Scientist: The target is a bacterial 2-C-methyl-D-erythritol 2,4-cyclodiphosphate synthase, an enzyme of isoprenoid precursor synthesis. The binder is a 63-residue minibinder.

Target sequence: MRVGTGYDSHRFDPARPLLLGGLHFPDHPGLSGFSDGDAVAHAVIDALLGAAGLGDIGTHFPPGDERWRGADSMELLSRVVAMLHAADWRVGNVDVTVICESPRIGVRAGEMRRLLGERVDVAPEAVSVKGKSNERMGWIGRGEGIAVHAVALVVRPDGGTGGRRGPGTESTTPANG

Starting binder: MRKLSKADRKDYRKYLLFKRDARKMVRRMLRRAGDSPEKLEEVRSQVRYARRYLRKMYRKIFR

Co-folded model of the target and the binder:
């Protein structure tokens, strides 16, 4: 198994909707970014790519590529999960910390866990979402933006009775691999 | 009520840019919403927020 971390920070942009982990937070300035600004999705993407040794979000979705401008970050996350599956990795668990003075994360954490779990193909119990104040210190404390940390574990698919894996992929020849 | 100083003209340009950018974002949200009632309500919520924000900016300039 392997572990990866992701970090993302974005300034508030009041002209944009606020999206975090695929959830819309009404009556709040959104976040800047090359996609839809979903810093939670971005941090999770980077954690997964880091765990799998596949680079980072900018490697796969460059800002200069018009296909990704304004893109749905949860769709980008789905593409990263497909890449993990193609490399014979599966998500084990995901742990997210959202650092902001506003909005309140905890009241929506259960819904966010469900959406993230669906996208990374794990039960909601394998996803943790926590909100933290920065105690009014620094740029986060002044309300300039949001920071997100994510940690992800990736595992090889089990060799057990799950019945999901074909026998010819990982178990045949380590030298090809 | 504030007069239209050099600083007020700069703030008025920011107001106009915000208005343009908010319109672009609402249009993008509408395209992504399709016929989804939940997503359309998110668009309406965002429009209400943007209008309140614009009124606040305007009042600060022309108060």
């Amino acid at each position: 198994m392997r572990v990866g971390t992701g970090y993302d920070s974005h300034r508030f942009d009041p002209a944009r909707p606020l999206l975090l982990g695929g959830l819309h937070f009404p009556d709040h300035p959104g976040l800047s970014g090359f996609s839809d600004g979903d810093a939670v999705a971005h941090a999770v993407i980077d954690a997964l790519l880091g765990a799998a040794g596949l680079g980072d979000i900018g490697t796969h979705f460059p800002p200069g590529d018009e296909r990704w401008r304004g893109a749905d970050s949860m769709e980008l996350l789905s593409r990263v999960v497909a890449m993990l599956h193609a490399a014979d990795w599966r998500v084990g668990n995901v742990d997210v910390t959202v650092i902001c003075e506003s909005p309140r994360i905890g009241v929506r954490a259960g819904e966010m866990r469900r959406l993230l779990g669906e996208r990374v193909d794990v039960a909601p119990e394998a996803v943790s979402v926590k909100g933290k104040s920065n105690e009014r210190m620094g740029w986060i404390g002044r309300g300039e933006g949001i920071a997100v940390h994510a940690v992800a574990l990736v595992v090889r698919p089990d060799g057990g009775t799950g019945g999901r894996r074909g026998p010819g992929t990982e178990s045949t020849t380590p030298a090809n691999g | 009520m504030r007069k239209l100083s050099k600083a007020d003209r700069k703030d008025y340009r920011k107001y106009l840019l915000f208005k343009r950018d908010a319109r672009k974002m609402v249009r993008r949200m509408l395209r992504r919403a399709g016929d989804s009632p939940e997503k359309l309500e998110e668009v309406r919520s965002q429009v209400r927020y943007a209008r309140r924000y614009l009124r606040k900016m305007y009042r600060k300039i022309f108060r």

Where do they meet?

Colleague: Two binder helices lie against a site made mostly of loops, including the target's P14 to P17, P26 to P29 and R69 to D72, with H24 on a strand. The structures and changes in binding discussed here all come from computation, not measurement.

Scientist: The first edit to the binder is M29I. In helix 1, M29 rests against the target's P17.

Colleague: That variant is predicted to bind far worse, and it has no reliable placement on the target. Isoleucine is also hydrophobic, but it is shorter and branches near the backbone, so it may not reach the proline ring as flexible methionine does. The starting design remains the current lead.

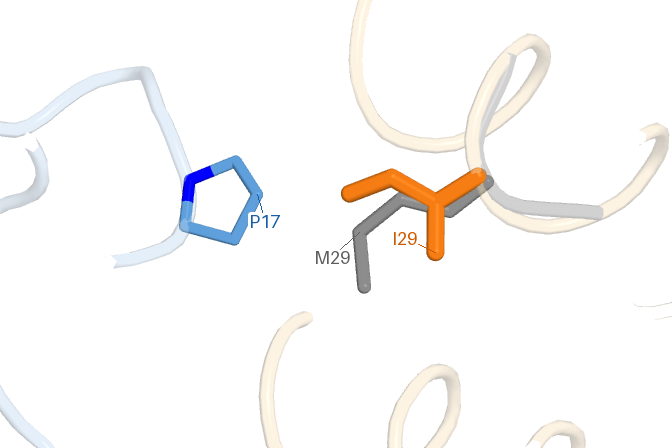
M29I beside the target's P17, overlaid on the earlier pose, with the old side chain gray, the new one orange and target residues blue. Only one of the repeated predictions is pictured each time, with dashes for its possible hydrogen bonds; the text goes by what most predictions agree on, which may be fewer bonds.

Scientist: What about L17K? This helix 1 leucine makes no lasting contact with the target.

Colleague: Predicted affinity increases, and the variant becomes the current lead. The lysine makes no lasting contact either, so the interface does not explain the gain.

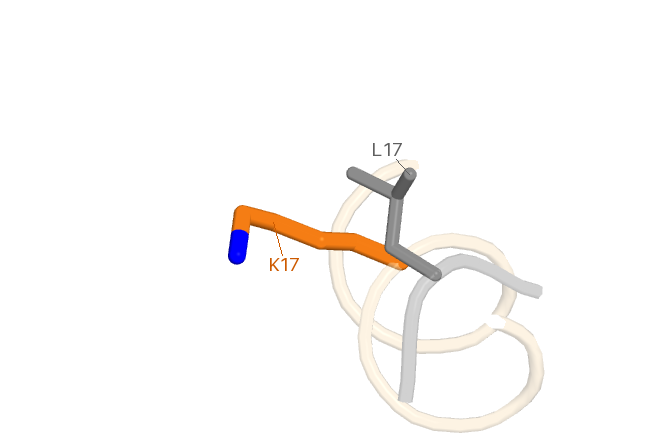
L17K, with no target residue near enough to be drawn.

Scientist: Next is R32K/R52H. In the current lead, R32 hydrogen-bonds to the backbone of the target's G70 and leans on D72. R52, in helix 2, forms a salt bridge with the target's D27.

Colleague: The pair is expected to reduce affinity sharply, leaving the binding mode uncertain. Histidine is shorter than arginine and mostly neutral, so it could lose the salt bridge, while lysine offers fewer hydrogen-bonding options. Either edit could be responsible, and neither is kept.

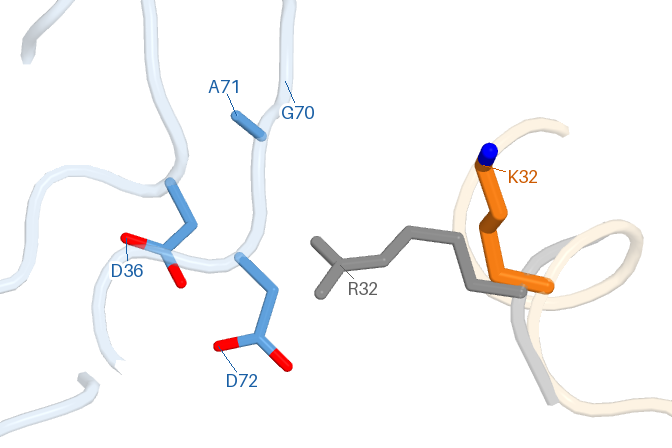
R32K overlaid on the earlier pose, near the target's D36, G70, A71 and D72.

Scientist: And E42L/Y53G, both in helix 2? E42 lies against the target's H24, and Y53 against its P14.

Colleague: Predicted affinity decreases steeply, with no dependable model of the complex. Glycine removes the ring that covers the proline and tends to loosen a helix, and leucine puts a nonpolar group beside the histidine. Their effects cannot be separated here. Both are dropped.

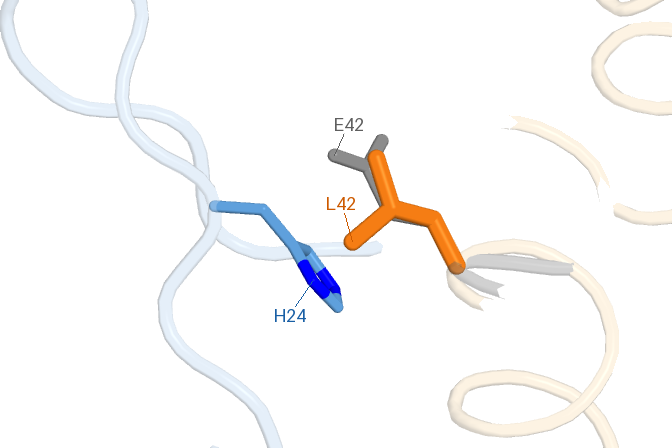
E42L overlaid on the earlier pose, next to the target's H24.

Scientist: How does F18L/Y53F fare? F18, in helix 1, covers the target's P14 and A15, and Y53 shares that proline.

Colleague: Predicted binding is about the same, so the current lead stays. Both new side chains keep the old contacts, and the binder's A22 now meets the target's A15. This suggests that the patch mainly needs nonpolar cover, and that the tyrosine's hydroxyl is dispensable.

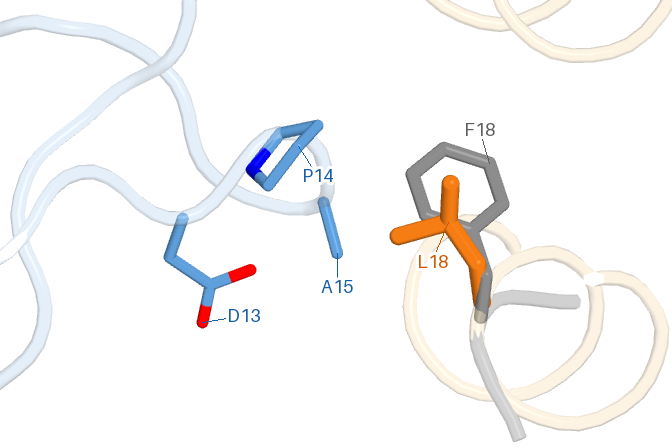
F18L with the target's D13, P14 and A15.

Scientist: Then there is S45D. This helix 2 serine only grazes the target's H24 and P26.

Colleague: No real change in affinity is expected, and the edit is not kept. Aspartate sits more fully against the target's P26, and the binder's A22 again reaches the target's A15. A carboxylate probably gains little from a proline ring, so extra contact need not help.

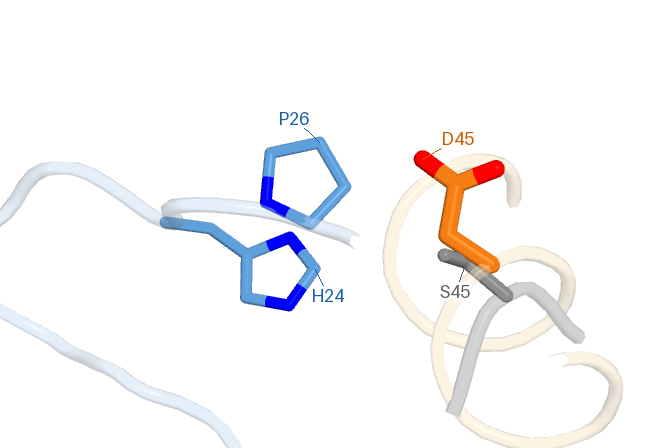
S45D beside the target's H24 and P26.

Scientist: What does the same residue do one position along, in Q46D? Q46 touches the target's P17.

Colleague: There it is predicted to bind much worse, and where the binder would sit becomes unclear. Aspartate is shorter than glutamine and charged. It may lose the proline contact while placing a charge where water is partly shut out. Q46 stays.

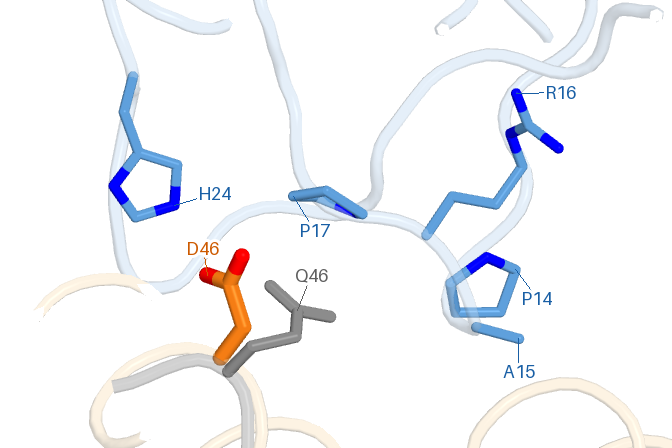
Q46D overlaid on the earlier pose, among the target's P14, A15, R16, P17 and H24.

Scientist: Now F18R, at the phenylalanine over the target's P14 and A15.

Colleague: A large decrease in affinity is predicted, with no trustworthy bound arrangement, so the edit is discarded. Since leucine is tolerated here in F18L/Y53F, the loss of the aromatic ring is an unlikely cause. More probably, arginine's charged end suits this nonpolar patch poorly.

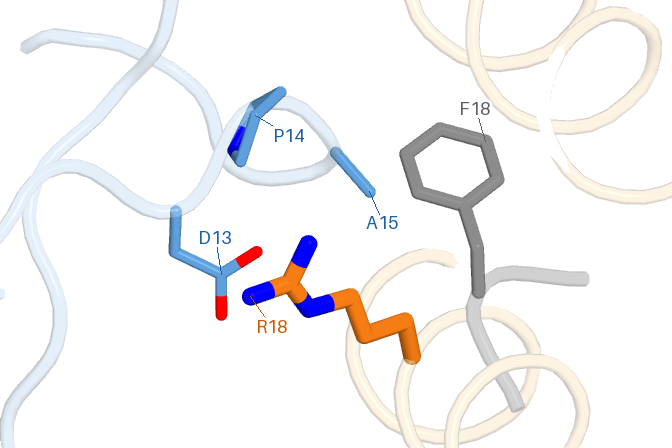
F18R near the target's D13, P14 and A15.

Scientist: What happens with M25L/M29D? M25, in helix 1, lies along the target's R16 and P17, and M29 meets that same proline.

Colleague: This is expected to reduce affinity greatly, and the complex cannot be modelled with confidence. Aspartate at 29 is short and charged, which fits the idea that this position needs nonpolar reach. Leucine at 25 could contribute too, since it has not been tried alone. Both methionines stay.

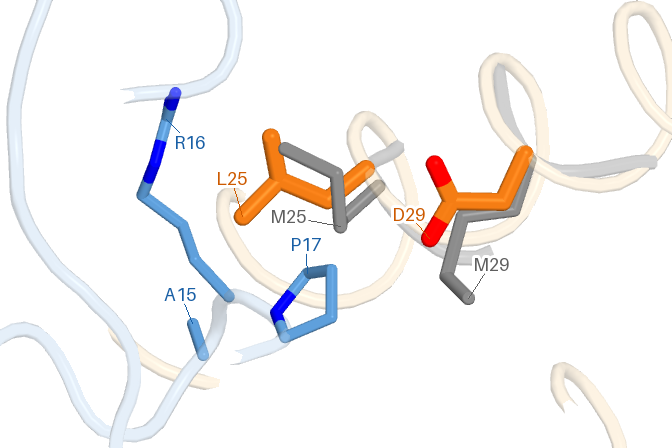
M25L/M29D overlaid on the earlier pose, beside the target's A15, R16 and P17.

Scientist: Consider R32E/Y49W. R32 contacts the target's G70 and D72. Y49, in helix 2, nestles among the target's P14, D27, H28 and P29.

Colleague: The variant is predicted to bind far worse and finds no convincing position, so it is set aside. Glutamate would bring a negative charge near the target's D36 and D72, where repulsion is plausible. Tryptophan also adds bulk, and this pair alone cannot tell us which matters.

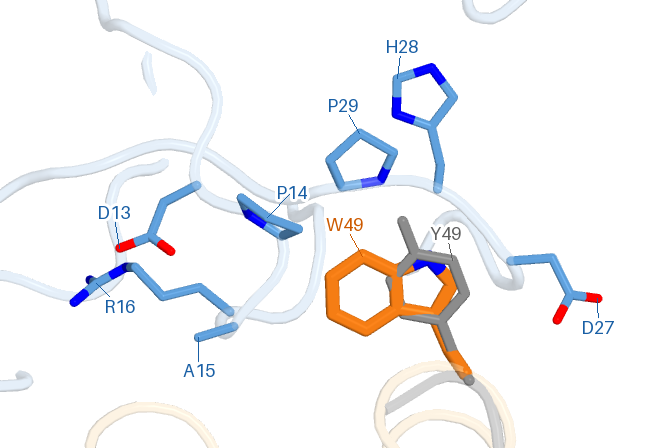
Y49W overlaid on the earlier pose, with the target's D13 to R16 and D27 to P29.

Scientist: What about R27K/E42Q? The binder's R27, in helix 1, has no persistent target contact, and E42 touches the target's H24.

Colleague: Together they are expected to enhance affinity, and this becomes the current lead, with L17K retained. K27 still has no persistent contact, Q42 still touches the target's H24, and the binder's R32 no longer leans on the target's D72. Removing a negative charge while keeping the side chain's shape might help, but the contacts show no clear cause, and neither edit can take the credit alone.

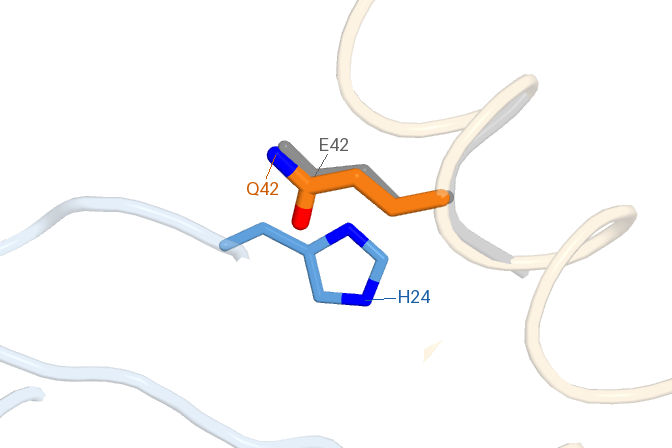
E42Q against the target's H24.

Scientist: Next, Y49H. The tyrosine spans the target's P14 on one loop and D27, H28 and P29 on another.

Colleague: Predicted affinity decreases, so tyrosine stays. Histidine keeps the contacts with the target's D27 to P29 and trades packing against P14 for a hydrogen bond to its backbone. The binder's M25 also reaches the target's A15, and Q46 hydrogen-bonds to that alanine's backbone. These additions apparently do not make up for a smaller, more polar ring.

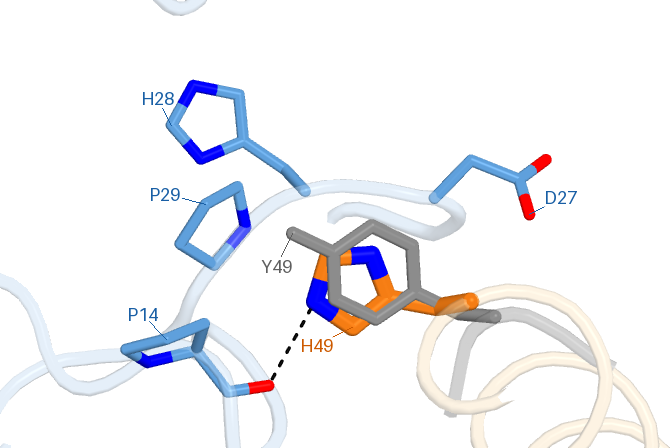
Y49H among the target's P14, D27, H28 and P29.

Scientist: And F18N/Q42E? F18 covers the target's P14 and A15, and Q42 sits against its H24.

Colleague: It is predicted to bind much worse, with no well-defined complex, and is not carried forward. Q42E restores a residue that earlier leads accommodate, so suspicion falls mainly on asparagine, though it is not isolated. Like arginine, it would put a polar group on a nonpolar patch.

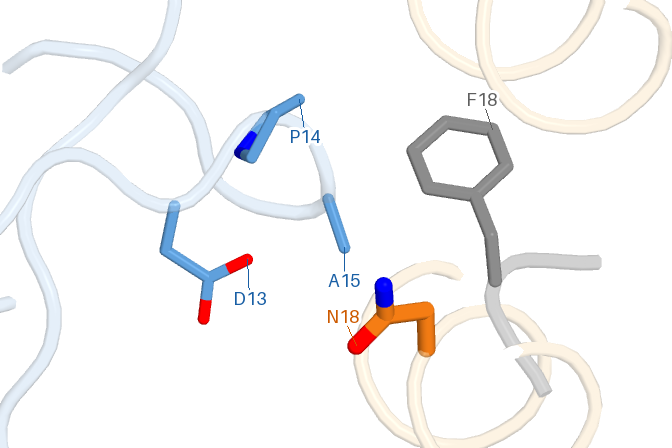
F18N near the target's D13, P14 and A15.

Scientist: How about R32M? In the current lead, R32 rests on the target's G70 and hydrogen-bonds to its backbone.

Colleague: Predicted affinity is essentially unchanged, and arginine is kept. Methionine loses the hydrogen bond and only brushes the target's G70 and D72, so neither that bond nor the positive charge seems essential. In hindsight, R52H looks the likelier problem in R32K/R52H. A negative charge at 32 could still be harmful.

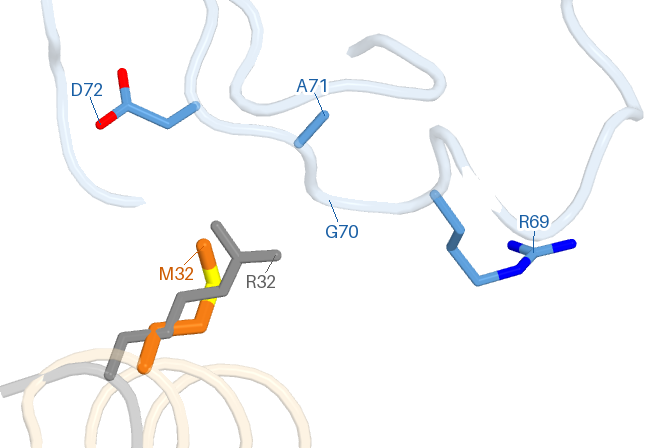
R32M beside the target's R69, G70, A71 and D72.

Scientist: What does Y49W do by itself? Again, the tyrosine touches the target's P14, D27, H28 and P29.

Colleague: This variant is predicted to bind better and takes over as the current lead. Tryptophan lies against the target's D27, H28 and P29 and hydrogen-bonds to the backbone of P14. Histidine makes that bond too, so the advantage probably comes from combining it with a broad aromatic face. This also points to R32E as the trouble in R32E/Y49W, although the rest of the binder differs a little.

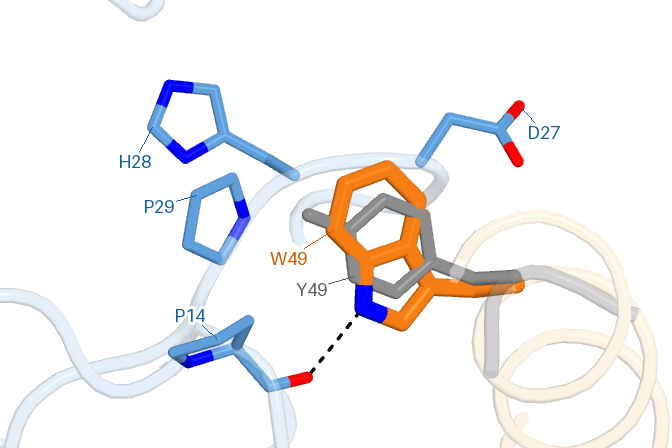
Y49W among the target's P14, D27, H28 and P29.

Scientist: Then Q46F, replacing the glutamine that touches the target's P17?

Colleague: It is expected to leave affinity about where it is, so the current lead holds. Phenylalanine spreads across the target's A15, R16 and P17, and the binder's W49 gains packing against the target's P14. The wider contact brings no clear benefit. With Q46D in mind, the position seems to accept different neutral side chains of sufficient length.

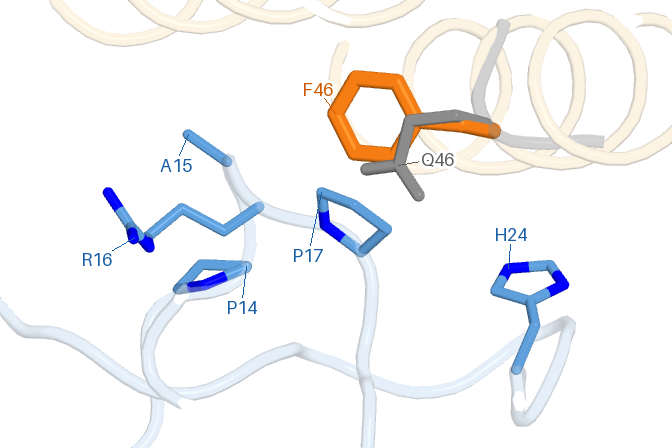
Q46F with the target's P14, A15, R16, P17 and H24.

Scientist: What about M29H/W49F? M29 rests on the target's P17. W49 hydrogen-bonds to the backbone of the target's P14 and lies against D27 to P29.

Colleague: Predicted affinity decreases drastically, and no credible bound pose emerges. Phenylalanine is smaller than tryptophan and cannot donate the hydrogen bond, while histidine replaces a flexible nonpolar chain with a rigid polar ring. Either or both could explain the loss, and neither is kept.

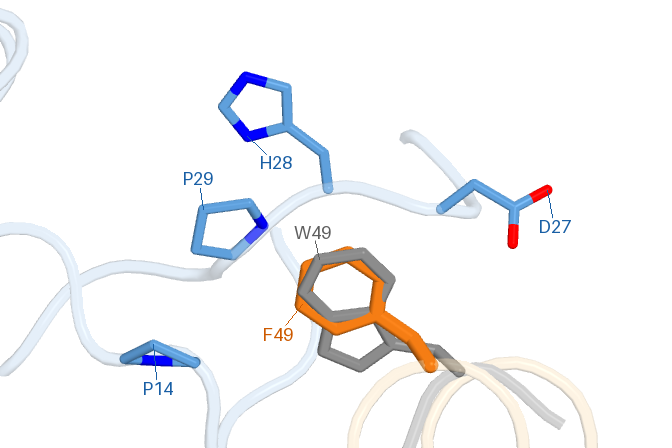
W49F beside the target's P14, D27, H28 and P29.

Scientist: Which design comes out best overall?

Colleague: The one carrying L17K/R27K/E42Q/Y49W. It is predicted to bind far better than the start, and its interface is modelled with confidence.

Final binder: MRKLSKADRKDYRKYLKFKRDARKMVKRMLRRAGDSPEKLEQVRSQVRWARRYLRKMYRKIFR

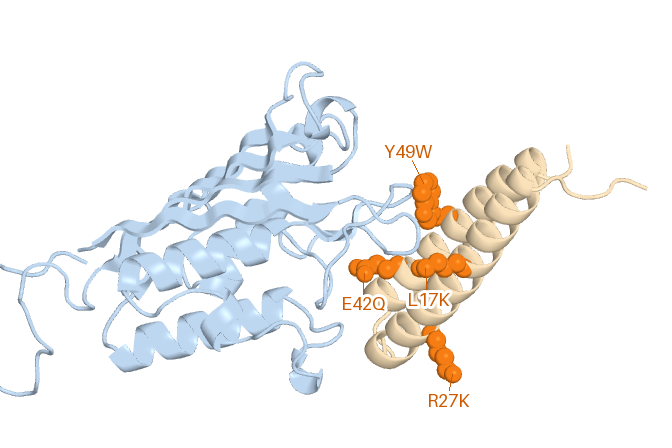
The whole final complex, with the target pale blue, the binder pale orange and side chains that differ from the start as orange spheres.

Scientist: So what does this target want from a binder?

Colleague: The predictions favor nonpolar cover for its loop prolines. Over the target's P14 and A15, that means phenylalanine or leucine at binder position 18, with an aromatic ring at 53. Around the target's P17, they favor keeping methionines at 25 and 29, and glutamine or phenylalanine at 46. At 49, tryptophan does best, linking the backbone of the target's P14 to its D27 to P29 loop.

They also support keeping the binder's R52 opposite the target's D27, and Q42 against the target's H24, though both rest on paired edits. Lysines at binder positions 17 and 27 accompany predicted gains that contacts do not explain, while 32 and 45 allow some variation.

The predictions argue against polar or charged residues at 18, isoleucine at 29, aspartate at 46 and histidine at 49. With less certainty, they also disfavor polar residues at 29, a negative charge at 32 and glycine at 53.